# Mutations in a minibinder against a Flavobacterium response regulator

The target was a response regulator from Flavobacterium, possibly a single domain of it.

Target sequence: MMNTEKLNVILIGDNIETQIVFKNALSKLGKLCQIGDYFSIDKAVANPGKFSLENPHIIFLDTNKNATDCSNDVKKIRDWEPFKKCSLVVYDSNSQLRDTAAIFSEGADVFINKPYDFPRLKKVIGNILSTDWNVNRSNVNRINYFL

Starting binder sequence: DVDFKVDIEVEEKDGNVEVEIDVKPLDSDYDGKDIEVKVYKLNDNRIVVELERKDKDGDEWSIFFAFRLAN

Predicted structure:
């Protein structure tokens, strides 16, 4: 009955430096993690690659958009059946997303507001990844997080 | 840097929402004044908990966790 499941992670964003930070944080998981890296939501939906038949566990969305356009992105993600139940983490490197109500209403689970410096962002992402957190997959009512 | 362990639990009882948040520094001599916690309800479907960290040097950042209500 041994079960060796990998964490299926999707990264979406057009900022190469941020995507590198996410990948560096994920590298701590090594073989326990599979990563799909996409420039945009449209690319992820249209050409999901090896994750087309598997629901991801977690999506990291790097946005640089205002609240309206970001909430539309979240809605687009959640309208796609394979992405409907995964955990959705949003990061806004521009600090333009002052009103987060819309993205949570559309289905985001986690929002990271700043930091600007990449070492701190990497630590935040790493702590999210090491938390026992199926935040969105099973109606999780509890989180243990290192801050 | 000082790390904190944060435990968040959200429970729905008899139409009421109860949120329990426990913040403990990993160094027991630290009082945790660098952490601010905010809780609010969205659209009757979600509870959002914001954890804000602010260093004395003026650096600040936050992380928000959204919990789904059962209704």
């Amino acid at each position: 009955m041994m079960n060796t499941e990998k964490l299926n992670v999707i990264l979406i964003g057009d900022n190469i430096e941020t995507q590198i930070v996410f990948k560096n944080a994920l590298s701590k998981l090594g073989k326990l993690c599979q990563i799909g890296d996409y420039f945009s939501i449209d690319k992820a939906v249209a050409n999901p690659g090896k994750f087309s038949l598997e629901n991801p566990h977690i999506i990291f969305l790097d946005t640089n958009k205002n609240a309206t356009d970001c909430s539309n992105d979240v809605k687009k993600i959640r309208d796609w059946e394979p992405f409907k139940k995964c955990s959705l983490v949003v990061y806004d490197s521009n600090s333009q997303l002052r009103d987060t109500a819309a993205i949570f209403s559309e289905g985001a689970d986690v929002f990271i507001n700043k930091p600007y410096d990449f070492p701190r962002l990497k630590k935040v992402i790493g702590n999210i990844l090491s938390t026992d957190w199926n935040v969105n997959r099973s109606n999780v009512n509890r989180i243990n997080y290192f801050l | 840097d000082v790390d904190f362990k944060v435990d968040i639990e959200v429970e729905e009882k008899d139409g009421n929402v109860e949120v329990e948040i426990d913040v403990k520094p990993l160094d027991s001599d630290y009082d945790g004044k660098d952490i601010e916690v905010k809780v609010y309800k969205l659209n009757d479907n979600r509870i959002v908990v914001e954890l804000e960290r602010k260093d004395k040097d003026g650096d600040e950042w936050s992380i928000f966790f959204a919990f789904r209500l059962a209704n």

All structures and binding outcomes described here were predicted by computation rather than measured.

## 1. Positions 26, 63 and 66

Mutating the binder's Leu26 to Lys, Ile63 to Thr and Ala66 to Arg sharply lowered predicted affinity, and the parent sequence was kept. No reliable complex emerged. Leu26 had rested against target Phe146, Ala66 against target Phe104, and Ile63 among target Val110, Ile112, Ile128 and Tyr145. Polar side chains probably suited these largely nonpolar sites poorly.

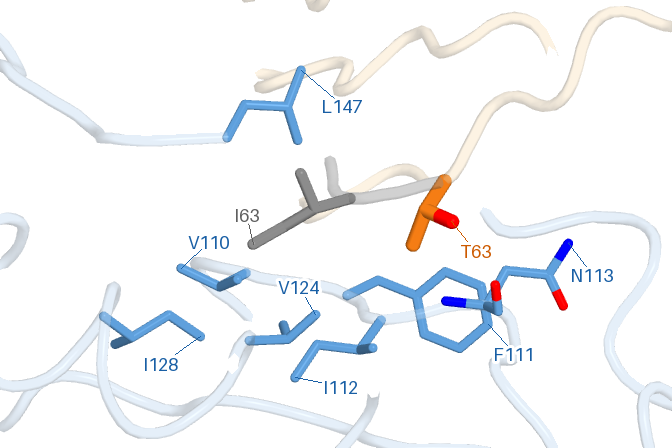
Ile63 to Thr, overlaid on the earlier pose near target Val110, Ile112 and Ile128, with the old side chain gray, the new one orange and target residues blue. Only one of the repeated predictions is pictured each time, with dashes for its possible hydrogen bonds; the description keeps to bonds found in a majority of the models.

## 2. Positions 4 and 65

Phe4 to Leu with Phe65 to Tyr was disfavored by the calculation and dropped. Leu4 preserved the backbone hydrogen bond to target Leu147. Tyr65 still met target Val110, Ile143 and Tyr145 and also reached Trp133, but binder Ile63 lost target Ile128. The added hydroxyl may have disturbed the neighboring packing.

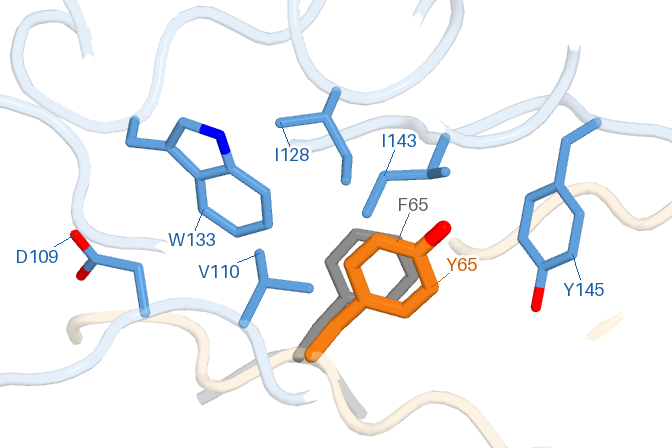
Phe65 to Tyr beside target Val110, Trp133, Ile143 and Tyr145.

## 3. Positions 9 and 51

Glu9 to Arg and Leu51 to Glu were predicted to diminish binding greatly and were discarded. Arg9 gained contact with target Val140. Glu51 stayed against target Leu147, setting a carboxylate beside a hydrophobic side chain, a plausible cost. Binder Trp61 also lost that leucine, and binder Asp55 lost its salt bridge to target Arg120.

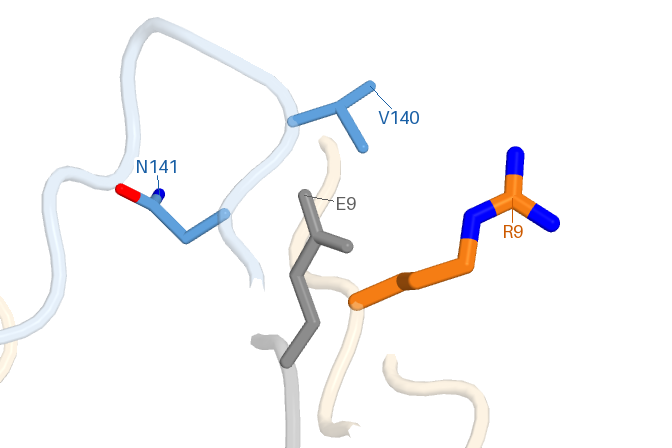
Glu9 to Arg near target Val140 and Asn141, with the old binder overlaid on the new pose.

## 4. Positions 8, 9 and 64

With Ile8 to Asp, Glu9 to Tyr and Phe64 to Ile, predicted affinity fell steeply, so the parent sequence stood. Ile64 remained against target Phe104 and Phe111, but Asp8 lacked the backbone bond to target Ile143, and Tyr9 found no lasting partner. The binder shifted and its Phe4 separated from target Leu147, suggesting that pairing along the first strand had weakened.

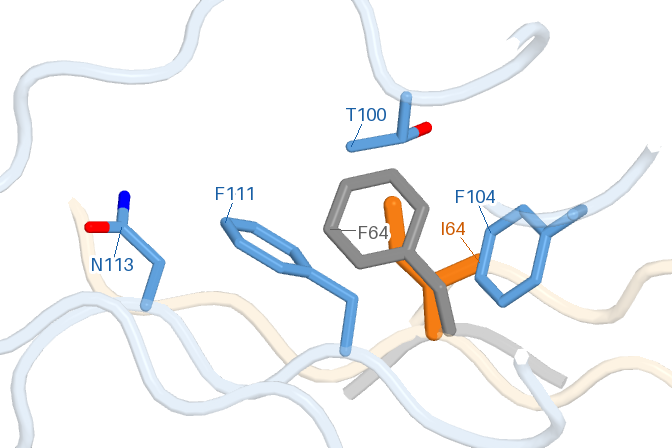
Phe64 to Ile beside target Thr100, Phe104 and Phe111.

## 5. Positions 63 and 68

The calculation strongly disfavored Ile63 to Ala with Arg68 to Lys, and neither was kept. Alanine only grazed the hydrophobic patch that isoleucine had filled, while Lys68 did not reproduce the salt bridge to target Asp109. Either loss could have contributed.

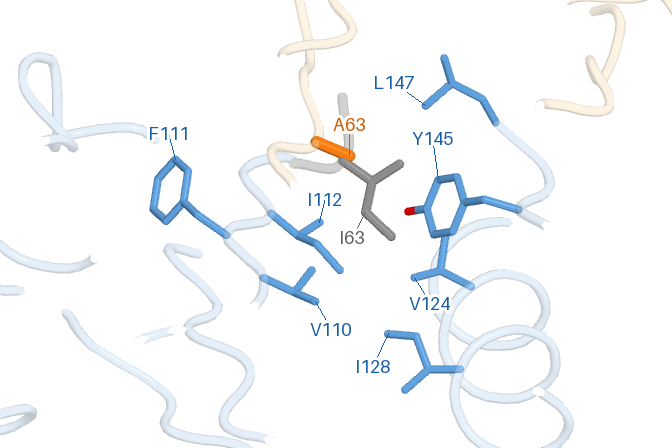
Ile63 to Ala near target Val110, Ile112, Ile128 and Tyr145.

## 6. Positions 60 and 63

Glu60 to Asn and Ile63 to Asn lowered predicted affinity and were set aside. Glu60 had only brushed target Lys114, so little direct contact was lost there. Asn63 left the hydrophobic patch as the binder shifted, and binder Trp61 lost target Lys114 and Val124. A polar amide seemed a poor substitute for isoleucine.

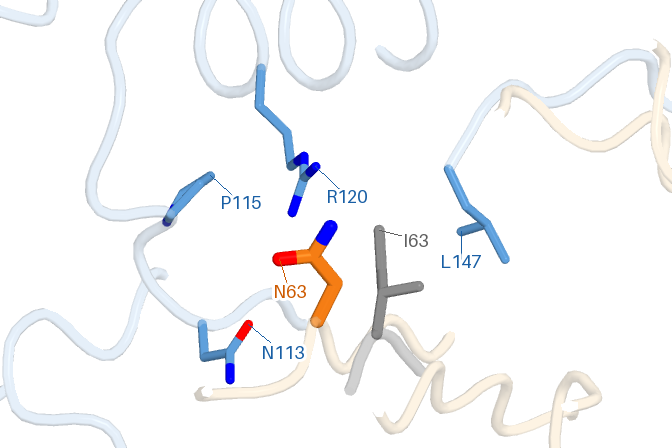
Ile63 to Asn near target Asn113, Pro115 and Arg120, with the old binder overlaid on the new pose.

## 7. Positions 36, 46 and 62

Predicted affinity fell far below that of the parent sequence with Glu36 to Lys, Arg46 to Ile and Ser62 to Asp, which were rejected. Ile46 gave up arginine's salt bridge to target Asp109 and its hydrogen bonds to the backbone of target Phe104 and Ala108. Asp62 kept the backbone bond to target Asn113, and position 36 had no stable contact in either form. The binder shifted and lost contacts at the start of its first strand, but no single cause was evident.

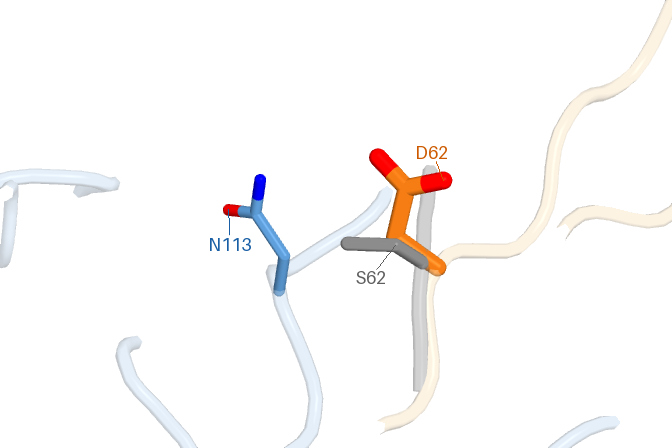
Ser62 to Asp beside target Asn113.

## 8. Positions 8, 61 and 64

Ile8 to Glu, Trp61 to Lys and Phe64 to Val were heavily disfavored and not retained. The complex could not be modelled reliably. Trp61 had spanned target Lys114, Pro115, Arg120, Val124 and Leu147, so lysine probably removed broad packing while bringing positive charge to a basic site. The other mutations altered residues that had paired with target Ile143 and Phe111.

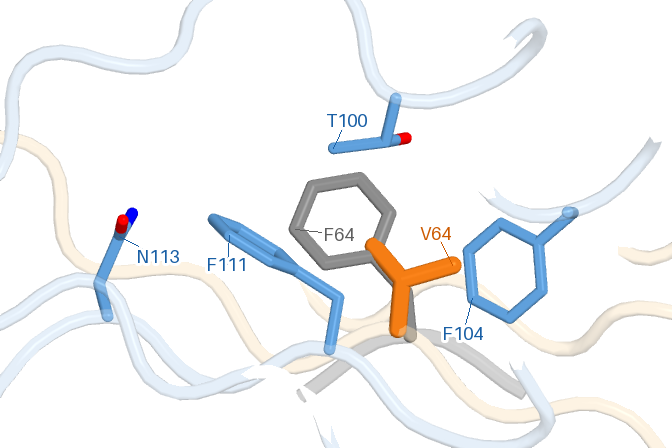
Phe64 to Val with target Thr100, Phe104 and Phe111.

## 9. Positions 35, 61 and 64

Ile35 to Val, Trp61 to Tyr and Phe64 to Thr were predicted to diminish binding, leaving the parent sequence in place. Val35 still touched target Leu147. Tyr61 lay against target Pro115 and Tyr116 but no longer covered Arg120, Val124 or Leu147, and Thr64 lost packing with target Phe111 while keeping the backbone bond. The smaller side chains apparently covered too little surface.

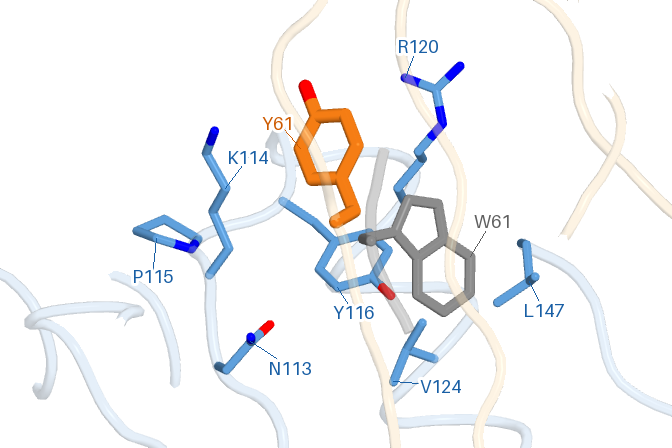
Trp61 to Tyr near target Pro115, Tyr116, Arg120 and Val124.

## 10. Positions 42 and 65

Leu42 to Asp with Phe65 to Tyr caused a large fall in predicted affinity and was abandoned. Leu42 had covered target Ala101 and Phe104, a nonpolar surface that aspartate scarcely reached. As in step 2, Tyr65 met target Trp133 while binder Ile63 lost target Ile128. The greater fall here suggested an added cost from Asp42.

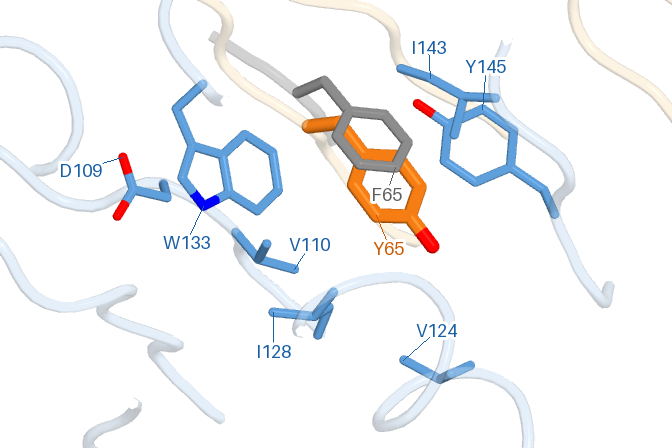
Phe65 to Tyr among target Val110, Ile128, Trp133 and Tyr145.

## 11. Positions 46, 62 and 64

Arg46 to Ile, Ser62 to Asp and Phe64 to Lys left predicted affinity about level, and the parent sequence was retained. Lys64 lay along target Phe104 and Phe111, presumably using its aliphatic stem, and hydrogen-bonded to target Thr100. Binder Arg68 took over the bond to the target Phe104 backbone. Ile46 and Asp62 had also appeared in step 7, so either Lys36 was costly there or Lys64 compensated here.

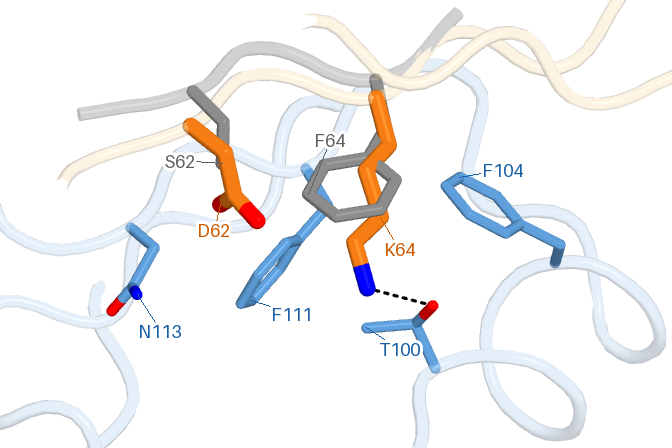
Phe64 to Lys and Ser62 to Asp beside target Thr100, Phe104, Phe111 and Asn113.

## 12. Positions 48 and 67

The calculation markedly disfavored Val48 to Ala with Phe67 to Leu, and both were dropped. Ala48 no longer reached target Phe104, and Leu67 kept target Ile143 but exchanged Asn141 for Val135. Binder Ile35 also lost target Leu147, hinting that the smaller side chains changed the fit more widely.

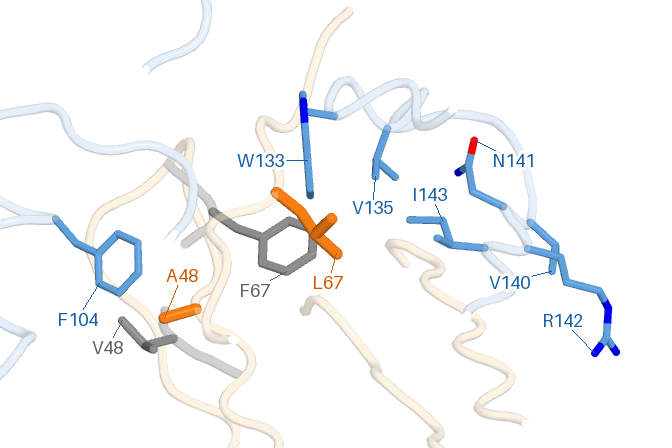
Phe67 to Leu and Val48 to Ala with target Phe104, Val135, Asn141 and Ile143.

## 13. Positions 3 and 4

Asp3 to Ser and Phe4 to Tyr made little difference to predicted affinity and were not adopted. Ser3 gave up the salt bridge to target Lys123, which therefore appeared dispensable. Tyr4 maintained the bond to target Leu147, a backbone interaction that required no particular side chain.

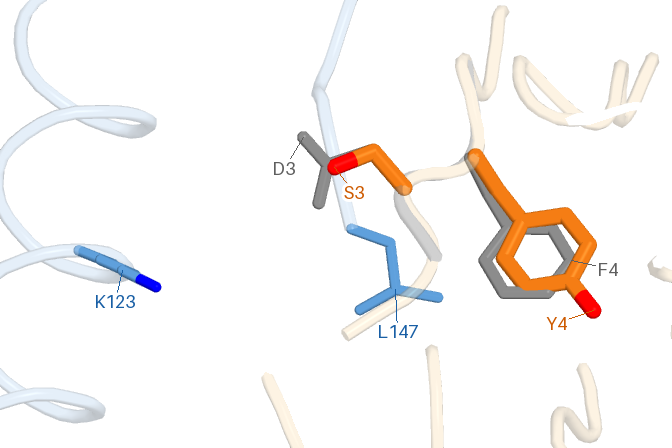
Phe4 to Tyr and Asp3 to Ser near target Lys123 and Leu147.

## 14. Positions 61 and 63

Trp61 to Glu with Ile63 to Trp was predicted to diminish binding severely and was discarded. No dependable binding geometry was found. Glutamate could not supply the indole's broad surface, despite the basic target residues nearby, and tryptophan may have been too bulky for the site at target Val110 and Ile112.

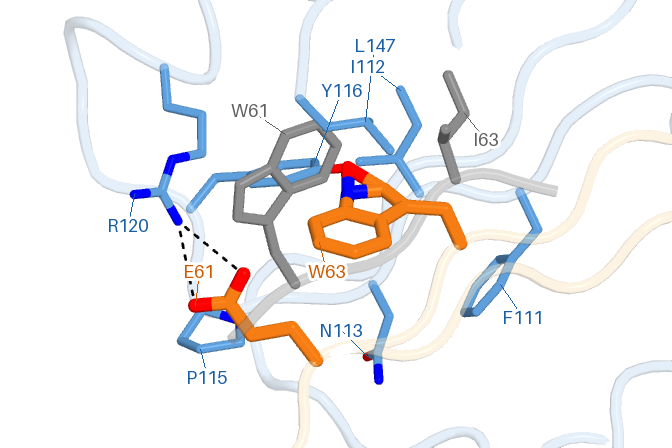
Ile63 to Trp and Trp61 to Glu with target Ile112, Pro115, Arg120 and Leu147.

## 15. Positions 12 and 70

Glu12 to Lys and Ala70 to Pro raised predicted affinity, and this variant became the parent sequence. Neither the first-strand position 12 nor the loop position 70 held a stable target contact before or after, so contacts did not explain the gain. Altered charge or a stiffer tail were untested possibilities.

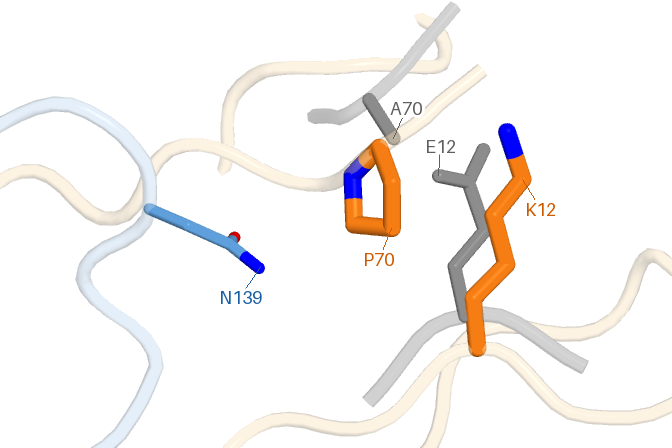
Ala70 to Pro and Glu12 to Lys with target Asn139.

## 16. Positions 3 and 53

With Asp3 to Asn and Arg53 to Ile, predicted affinity fell sharply, and the step 15 sequence was kept. Asn3 traded the salt bridge to target Lys123 for a backbone bond to target Leu147. Ile53 still touched that leucine but could not hydrogen-bond to its backbone as arginine had, and binder Leu51 lost contact with it. Given step 13, position 53 was the likelier cause, perhaps because arginine complemented the chain's terminal carboxylate.

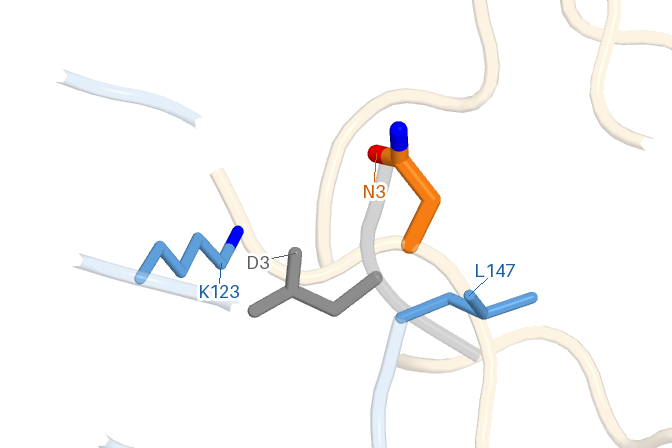
Asp3 to Asn near target Lys123 and Leu147.

## 17. Positions 2, 16 and 46

Val2 to Asn, Asn16 to Val and Arg46 to Leu were predicted to boost binding and were carried forward. Val2 had only skimmed target Leu147, whereas Asn2 hydrogen-bonded to target Asn127 and lay against Phe146. Leu46 replaced a bond to the target Phe104 backbone with nonpolar packing, and position 16 stayed off the interface. Binder Asp3 and Phe4 gained contacts with target Leu147, although Arg53 lost its hydrogen bond there, so that bond alone was not essential. The gain could not be assigned to one mutation.

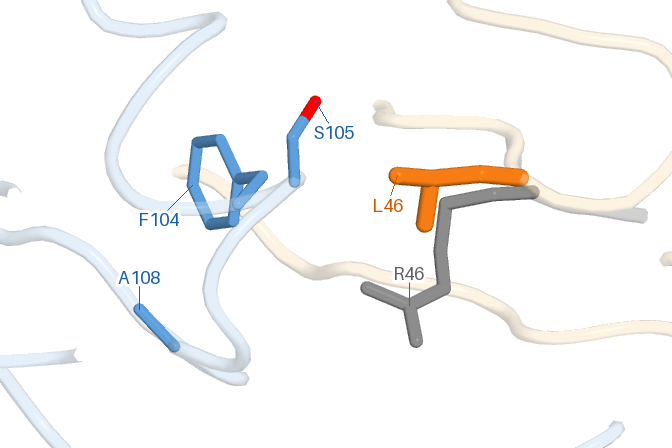
Arg46 to Leu beside target Phe104, Ser105 and Ala108.

## Final design and interface preferences

The best design combined the mutations of steps 15 and 17. Its interface was modelled with confidence, and its predicted affinity was far above that of the starting binder.

Final binder sequence: DNDFKVDIEVEKKDGVVEVEIDVKPLDSDYDGKDIEVKVYKLNDNLIVVELERKDKDGDEWSIFFAFRLPN

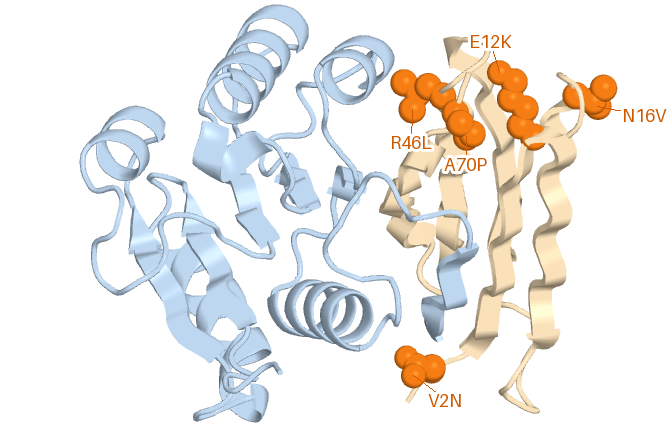
The final complex, with the target pale blue, the binder pale orange and side chains that differ from the start as orange spheres.

The predictions favored a binder that paired with the target along two strands. Binder residues 3, 4, 6, 8 and 10 bonded to the backbone of the target's Asn141 to Leu147 segment, while residues 62, 64 and 66 bonded to target Asn113, Phe111 and Asp109.

Between these strands, the calculation favored a broad aromatic at binder position 61, a medium-sized hydrophobe at 63 and phenylalanine at 65 and 67. Nonpolar binder residues 42, 46, 48, 64 and 66 covered the region around target Phe104, although lysine at 64 was tolerated in one combination. Binder Ile35, Leu51 and Arg53 surrounded target Leu147. At the margins, the favored design placed Asn2 by target Asn127, Asp55 by target Arg120 and Arg68 by target Asp109.

Because mutations were always combined, individual effects remained inferences. The predictions argued against acidic residues at binder positions 8, 42 and 51, smaller side chains at 48, 61 and 67, tyrosine at 65, and polar, very small or very bulky replacements for Ile63.